# Changes to an antibody Fv against an Aphanomyces Myb-like protein

The target was a Myb-like domain-containing protein from Aphanomyces: MANTDKRRNWSQEDDYTLLKQVAADTPFAAEKGQLKRAWHGLADTLMACENFGRVVDGKKVQNRFLALVDEHRKFDAASTRLSGSDQQEKEKHMLLDDIVTLYDDVKIELQKTEEQKRSQGQDKKDKVEQGG

The starting Fv, with VH and VL each numbered sequentially: VH: QITLKESGPTLVKPTQTLTLTCTVSGFSLNYSNIHWIRQPPGKALEWLGVIWHTGSTDYNAAFMSRLTITKDNSKNQVVLTMNNMDPVDTATYYCARSNPIIYALSYWGQGTLVTVSS VL: DIQMTQSPSSLSASVGDRVTITCKASQDIYKKLAWYQQKPGKAPKLLIYDASRRATGVPDRFSGSGYGTDFTFTISSLQPEDIATYFCQQDWSTPWTFGQGTKLEIK

All structures, and every gain or loss in binding, were computed predictions that no measurement confirmed.

## VH Y31L

VH Tyr31, in CDR-H1, rested against target Ala29 and Val106. With leucine there, the binder was predicted to underperform the starting design, which remained the template, the best design so far. The variant could not be placed reliably; leucine probably covered this nonpolar patch less well than the ring.

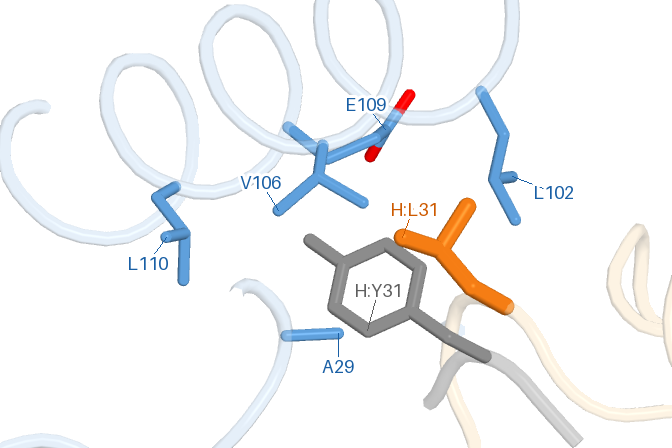
VH Y31L near target Ala29 and Val106, with the old side chain gray, the new one orange and target residues blue. Each close-up shows one of several predicted models, with close polar atoms joined by dashes; some don't hold up in repeat predictions, and the text doesn't count them.

## VH T54D and Y103W

Neither VH Thr54 in CDR-H2 nor VH Tyr103 in CDR-H3 touched the target consistently. Against the template, predicted binding was about equivalent, and the pair was dropped. The new residues made no steady contact either, which may explain the tolerance.

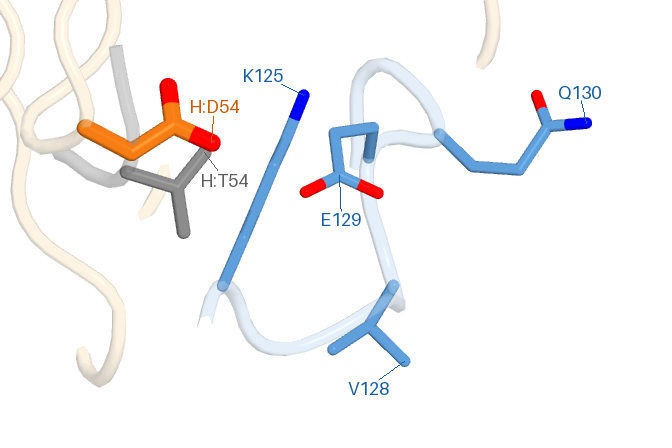
VH T54D with target Lys125, Val128 and Glu129.

## VH N99L and Y103W

The tryptophan was now paired with a change at VH Asn99, which hydrogen-bonded to the backbone of target Ala23. The predicted interface was far worse than the template's, with no dependable pose. I suspected leucine, whose side chain cannot hydrogen-bond, but it was not tested alone.

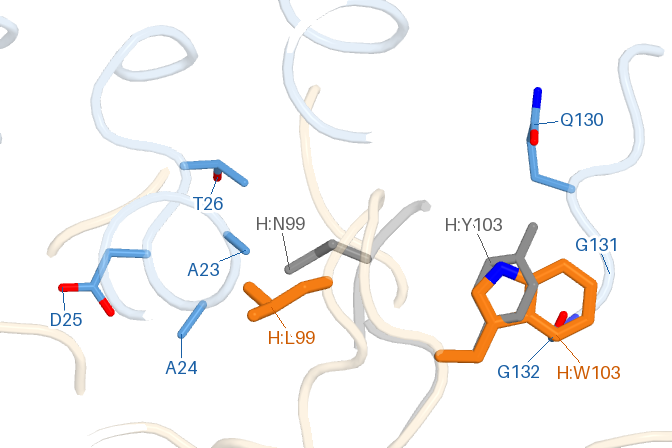
VH N99L and Y103W, overlaid on the template's pose, with target Ala23 to Thr26 and Gln130 to Gly132.

## VH S28K and VL T56I

VH Ser28 grazed target Ala29 and Glu31, while VL Thr56 in CDR-L2 lay against target Gln21 and hydrogen-bonded to it. The variant was predicted to fall far short of the template. Its placement was uncertain; losing the threonine hydroxyl or adding the long lysine could have been responsible.

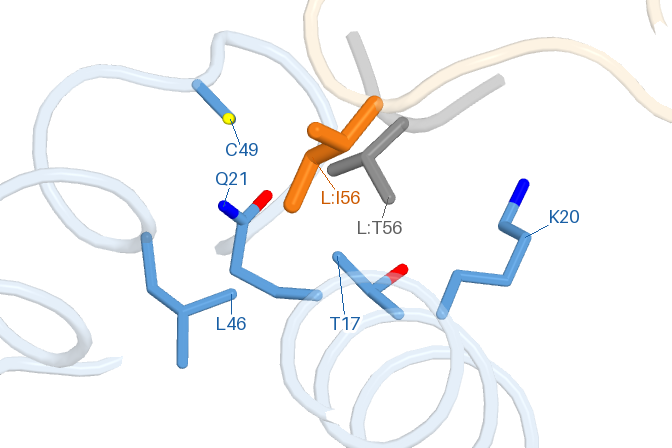
VL T56I with target Thr17, Lys20 and Gln21.

## VH Y31R and N33R

Arginines replaced VH Tyr31, which covered target Ala29 and Val106, and VH Asn33, which had no regular partner. Relative to the template, computed binding was far weaker. No clear pose emerged, and two positive charges may have been hard to accommodate near a nonpolar patch.

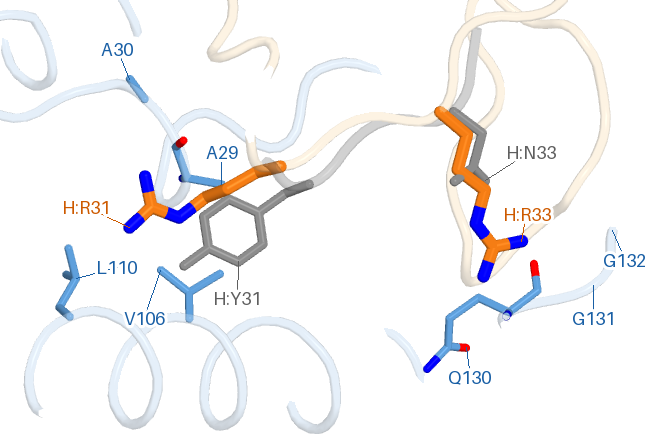
VH Y31R and N33R, overlaid on the template's pose, with target Ala29, Val106 and Leu110.

## VH Y31R

Here only the VH ring over target Ala29 and Val106 was replaced. The modelled interface was worse than the template's, again without a reliable pose. Arginine seemed a poor substitute for an aromatic face, and the milder loss suggested that VH N33R had added to the previous penalty.

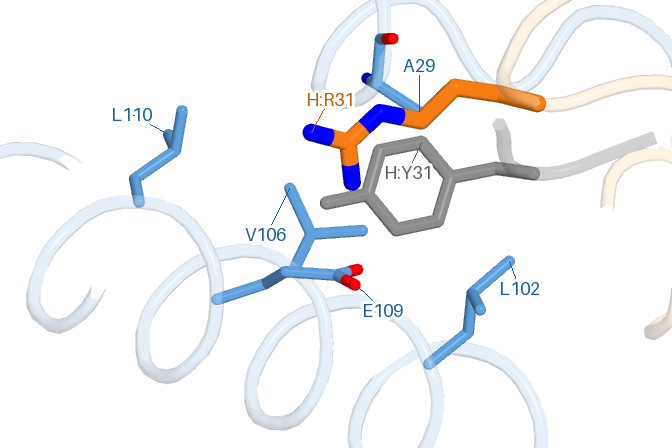
VH Y31R with target Ala29, Val106 and Glu109.

## VH R97Q and I101Y

In CDR-H3, VH Arg97 hydrogen-bonded to target Thr26 and the Ala24 backbone, while VH Ile101 nestled among target Ala23, Asp98, Ile99 and Leu102. This binder was predicted to underperform the template badly and could not be positioned with confidence. Glutamine may have been too short, tyrosine too bulky, or both.

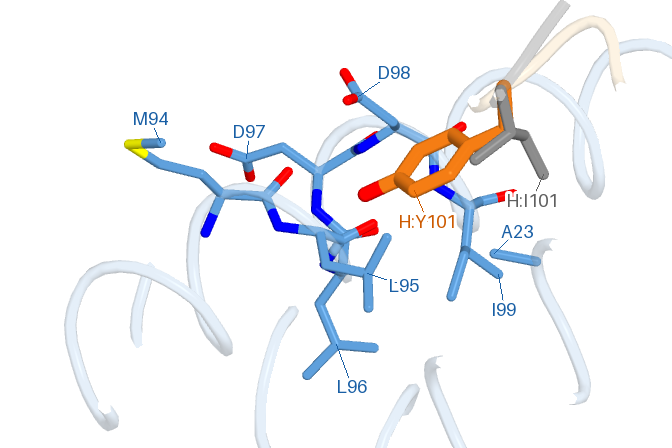
VH I101Y, overlaid on the template's pose, with target Ala23, Asp98 and Ile99.

## VH Y31D

Aspartate took the place of VH Tyr31 against target Ala29 and Val106. Compared with the template, predicted binding was much weaker. The pose was unresolved, but a short carboxylate plausibly suited this patch even less than leucine or arginine, which retain more nonpolar surface.

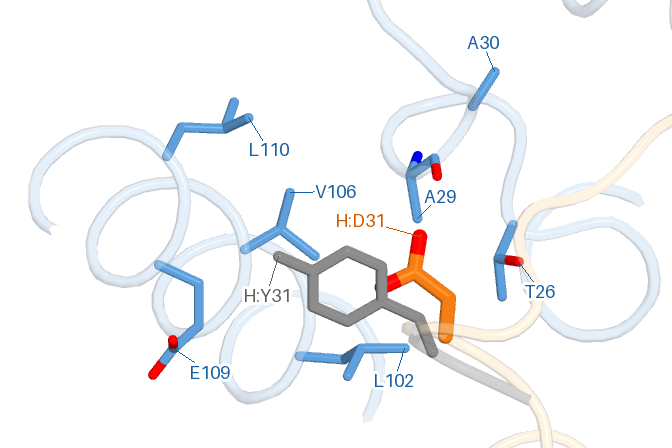
VH Y31D, overlaid on the template's pose, with target Ala29, Val106 and Glu109.

## VH I101T

VH Ile101 bridged two target helices, touching Ala23 on one and Asp98, Ile99 and Leu102 on the other. With threonine, the computed interface was far worse than the template's and had no convincing geometry. Threonine is also branched but smaller and polar, so the site apparently needed hydrophobic bulk.

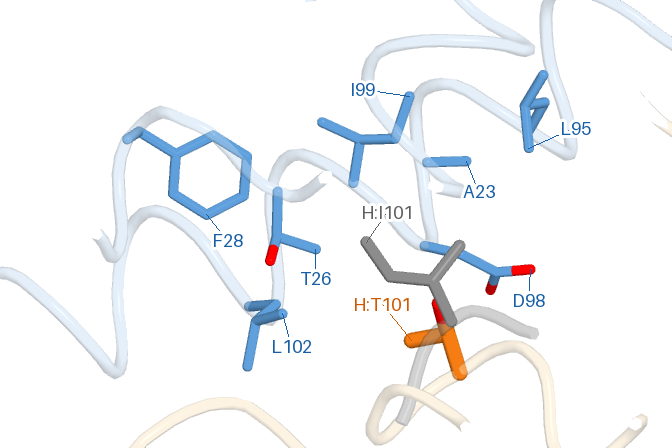
VH I101T, overlaid on the template's pose, with target Ala23, Ile99 and Leu102.

## VL R53I

VL Arg53, in CDR-L2, formed a salt bridge with target Glu91. The isoleucine variant was predicted to outperform the template and replaced it. VL Ile53 only brushed target Tyr16 and Lys20, while VL Asp60 gained a hydrogen bond to target Asn51. Perhaps the salt bridge had scarcely repaid the cost of stripping water from its charges.

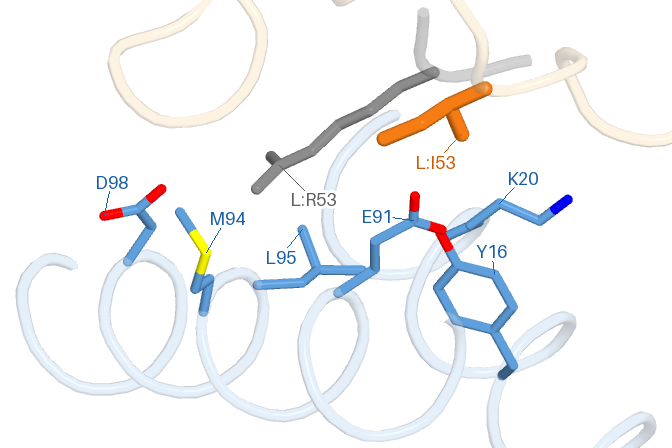
VL R53I with target Tyr16, Lys20 and Glu91.

## VH H53G and VL R54L

VH His53 had no lasting target contact, and VL Arg54 hydrogen-bonded through its backbone to target Lys20. Against the template, predicted binding was stronger, and both changes were kept.

VL Leu54 preserved the backbone bond, and VH Gly53 made no steady contact. The pose shifted: VH Tyr107 gained packing against target Asp25, and VL Asp60 lost its bond to target Asn51. These contacts did not reveal which change helped or why.

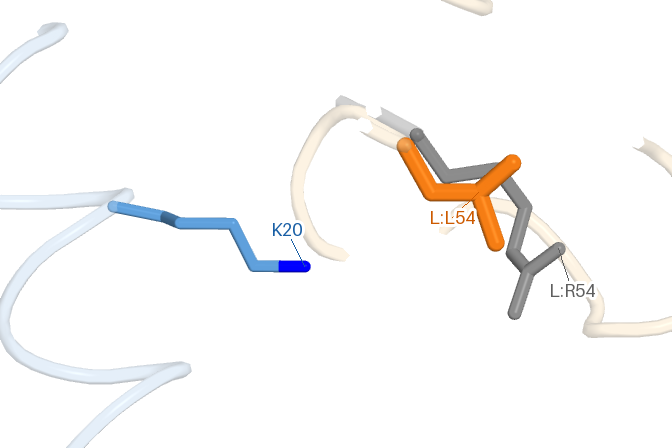
VL R54L with target Lys20.

## VL Y49E and S52H

The framework residue VL Tyr49 skimmed target Lys20, and VL Ser52 had no consistent partner. The predicted interface was better than the template's, so this variant became the template.

VL His52 lay against target Glu91 and hydrogen-bonded to it, VL Glu49 made no steady contact, and VH Arg97 gained packing on target Asp25. Giving the target glutamate a donor again was a plausible explanation, although the two changes were never separated.

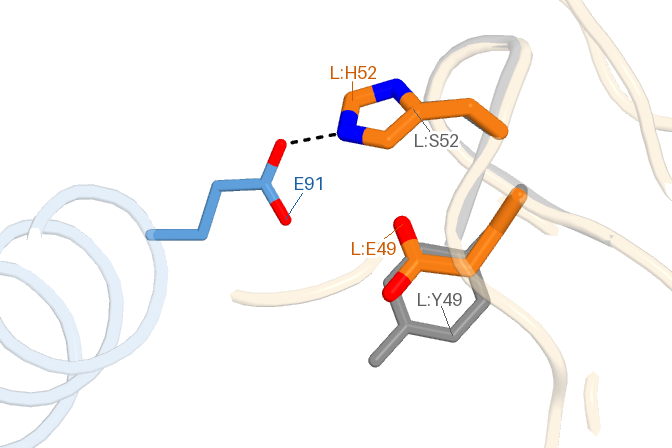
VL S52H and Y49E with target Glu91, the earlier binder overlaid on the variant's pose.

## VH S28E and P100T

By now VH Ser28 sat against target Ala30 and Glu31, hydrogen-bonding to the latter, and VH Pro100 leaned on target Leu102. The variant was predicted to perform far below the template.

VH Glu28 kept the packing but lost the bond, and VH Thr100 hardly reached target Leu102. VH Arg97 and Asn99 also lost packing on target Asp25 and Thr26, respectively. Repulsion between glutamates and a looser CDR-H3 could both have contributed.

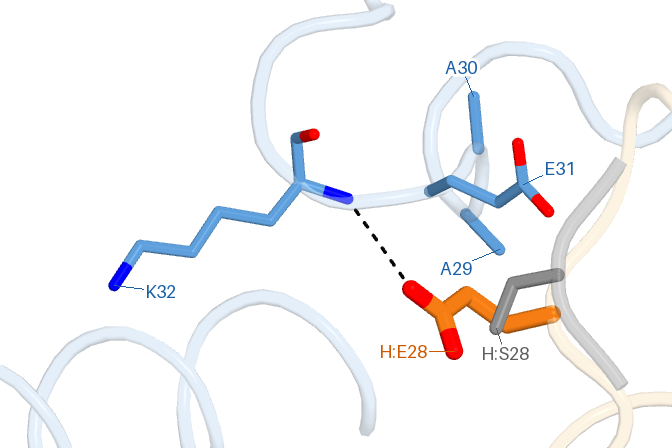
VH S28E with target Ala30 and Glu31.

## VH Y31F and N99D

In this template VH Tyr31 touched target Ala29, Val106 and Gln111 and hydrogen-bonded to the Leu110 backbone. VH Asn99 bonded to the target backbone at Ala23 and Ala24 and rested on Thr26. Versus the template, modelled binding was far weaker, with no trustworthy pose. Each change removed a side-chain hydrogen-bond donor, and either loss might have mattered.

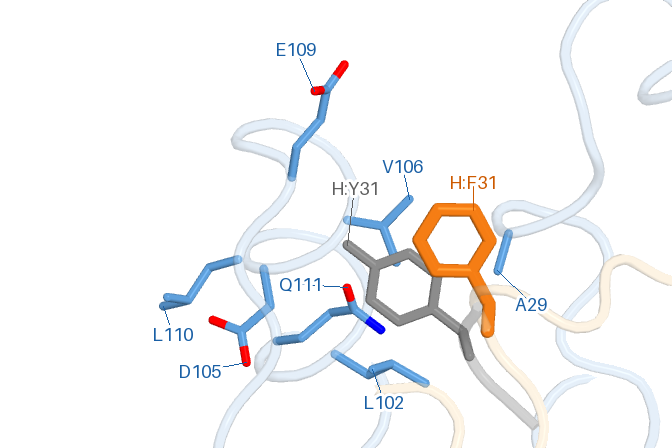
VH Y31F, overlaid on the template's pose, with target Ala29, Val106, Leu110 and Gln111.

## VH N99Y and S106R

VH Asn99 held the target backbone at Ala23 and Ala24, while VH Ser106 only just reached target Ala24. The predicted interface was much worse than the template's. No pose was well supported, but two larger side chains may have crowded this close approach.

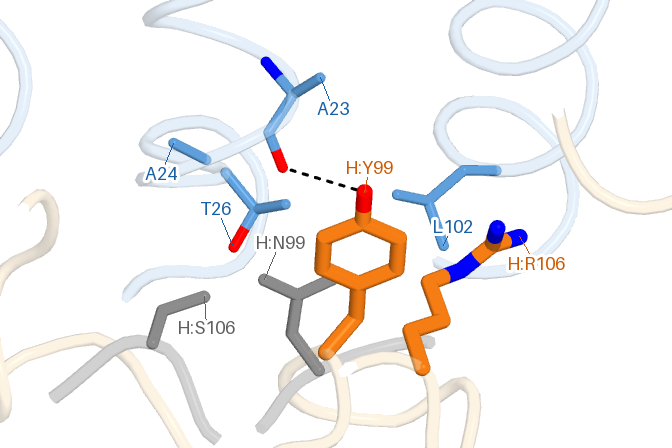
VH N99Y and S106R with target Ala23, Ala24 and Thr26.

## VH R97Y and I102L

VH Arg97 hydrogen-bonded to target Thr26 and the backbone of Ala24 and Asp25, and VH Ile102 covered target Ala23 and Ala24. This binder was predicted to trail the template by a wide margin, and its position was undetermined. Tyrosine probably could not reproduce arginine's bonding, though leucine's different branching may also have hurt.

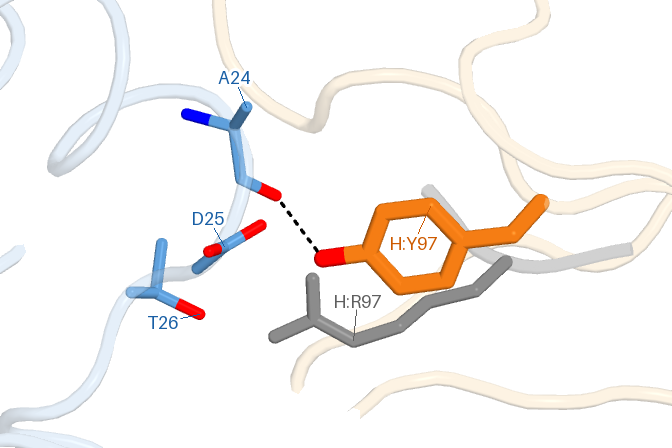
VH R97Y with target Ala24, Asp25 and Thr26.

## VH H53G with VL Y49E, S52H, R53I and R54L

The best design carried these five changes: VH: QITLKESGPTLVKPTQTLTLTCTVSGFSLNYSNIHWIRQPPGKALEWLGVIWGTGSTDYNAAFMSRLTITKDNSKNQVVLTMNNMDPVDTATYYCARSNPIIYALSYWGQGTLVTVSS VL: DIQMTQSPSSLSASVGDRVTITCKASQDIYKKLAWYQQKPGKAPKLLIEDAHILATGVPDRFSGSGYGTDFTFTISSLQPEDIATYFCQQDWSTPWTFGQGTKLEIK

It was predicted to bind far better than the starting Fv, with a confidently modelled interface. It also engaged the target's C-terminal helix, where VH Trp52 and Tyr103 met Glu114, VL Asp28, Tyr30 and Trp92 met Lys125, and VL Tyr67 met Glu129. These contacts could not be traced to any one change.

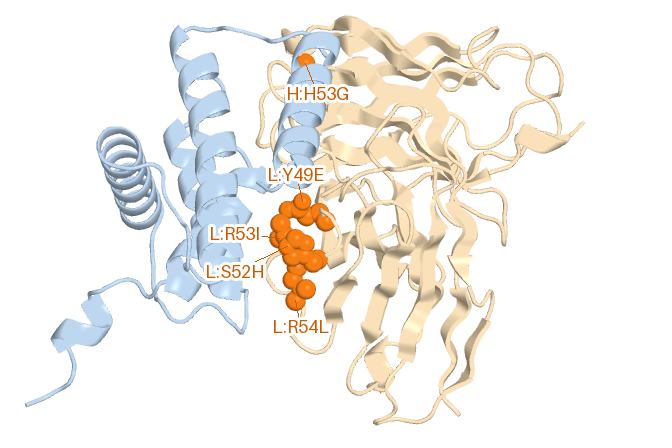
The final complex, with the target pale blue, the binder pale orange and side chains differing from the start as orange spheres.

## What the target wanted

The predictions favored a CDR-H3 with hydrogen-bond donors at VH Arg97 and Asn99 facing target Ala23 to Thr26, and nonpolar VH Pro100, Ile101 and Ile102 around target Ala23 and Leu102. They also favored tyrosine at VH 31, over target Ala29 and Val106. Of these positions, only VH 31 and 101 were tested singly.

Predicted gains centered on CDR-L2: isoleucine at VL 53 and, within paired changes, leucine at VL 54 and a histidine at VL 52 facing target Glu91. VL Thr56 and VH Tyr107 remained polar partners for target Gln21.

The predictions argued against charged or aliphatic replacements at VH 31 and a small polar residue at VH 101. Less directly, they disfavored an acid beside target Glu31, and lost donors or added bulk where CDR-H3 met the target backbone.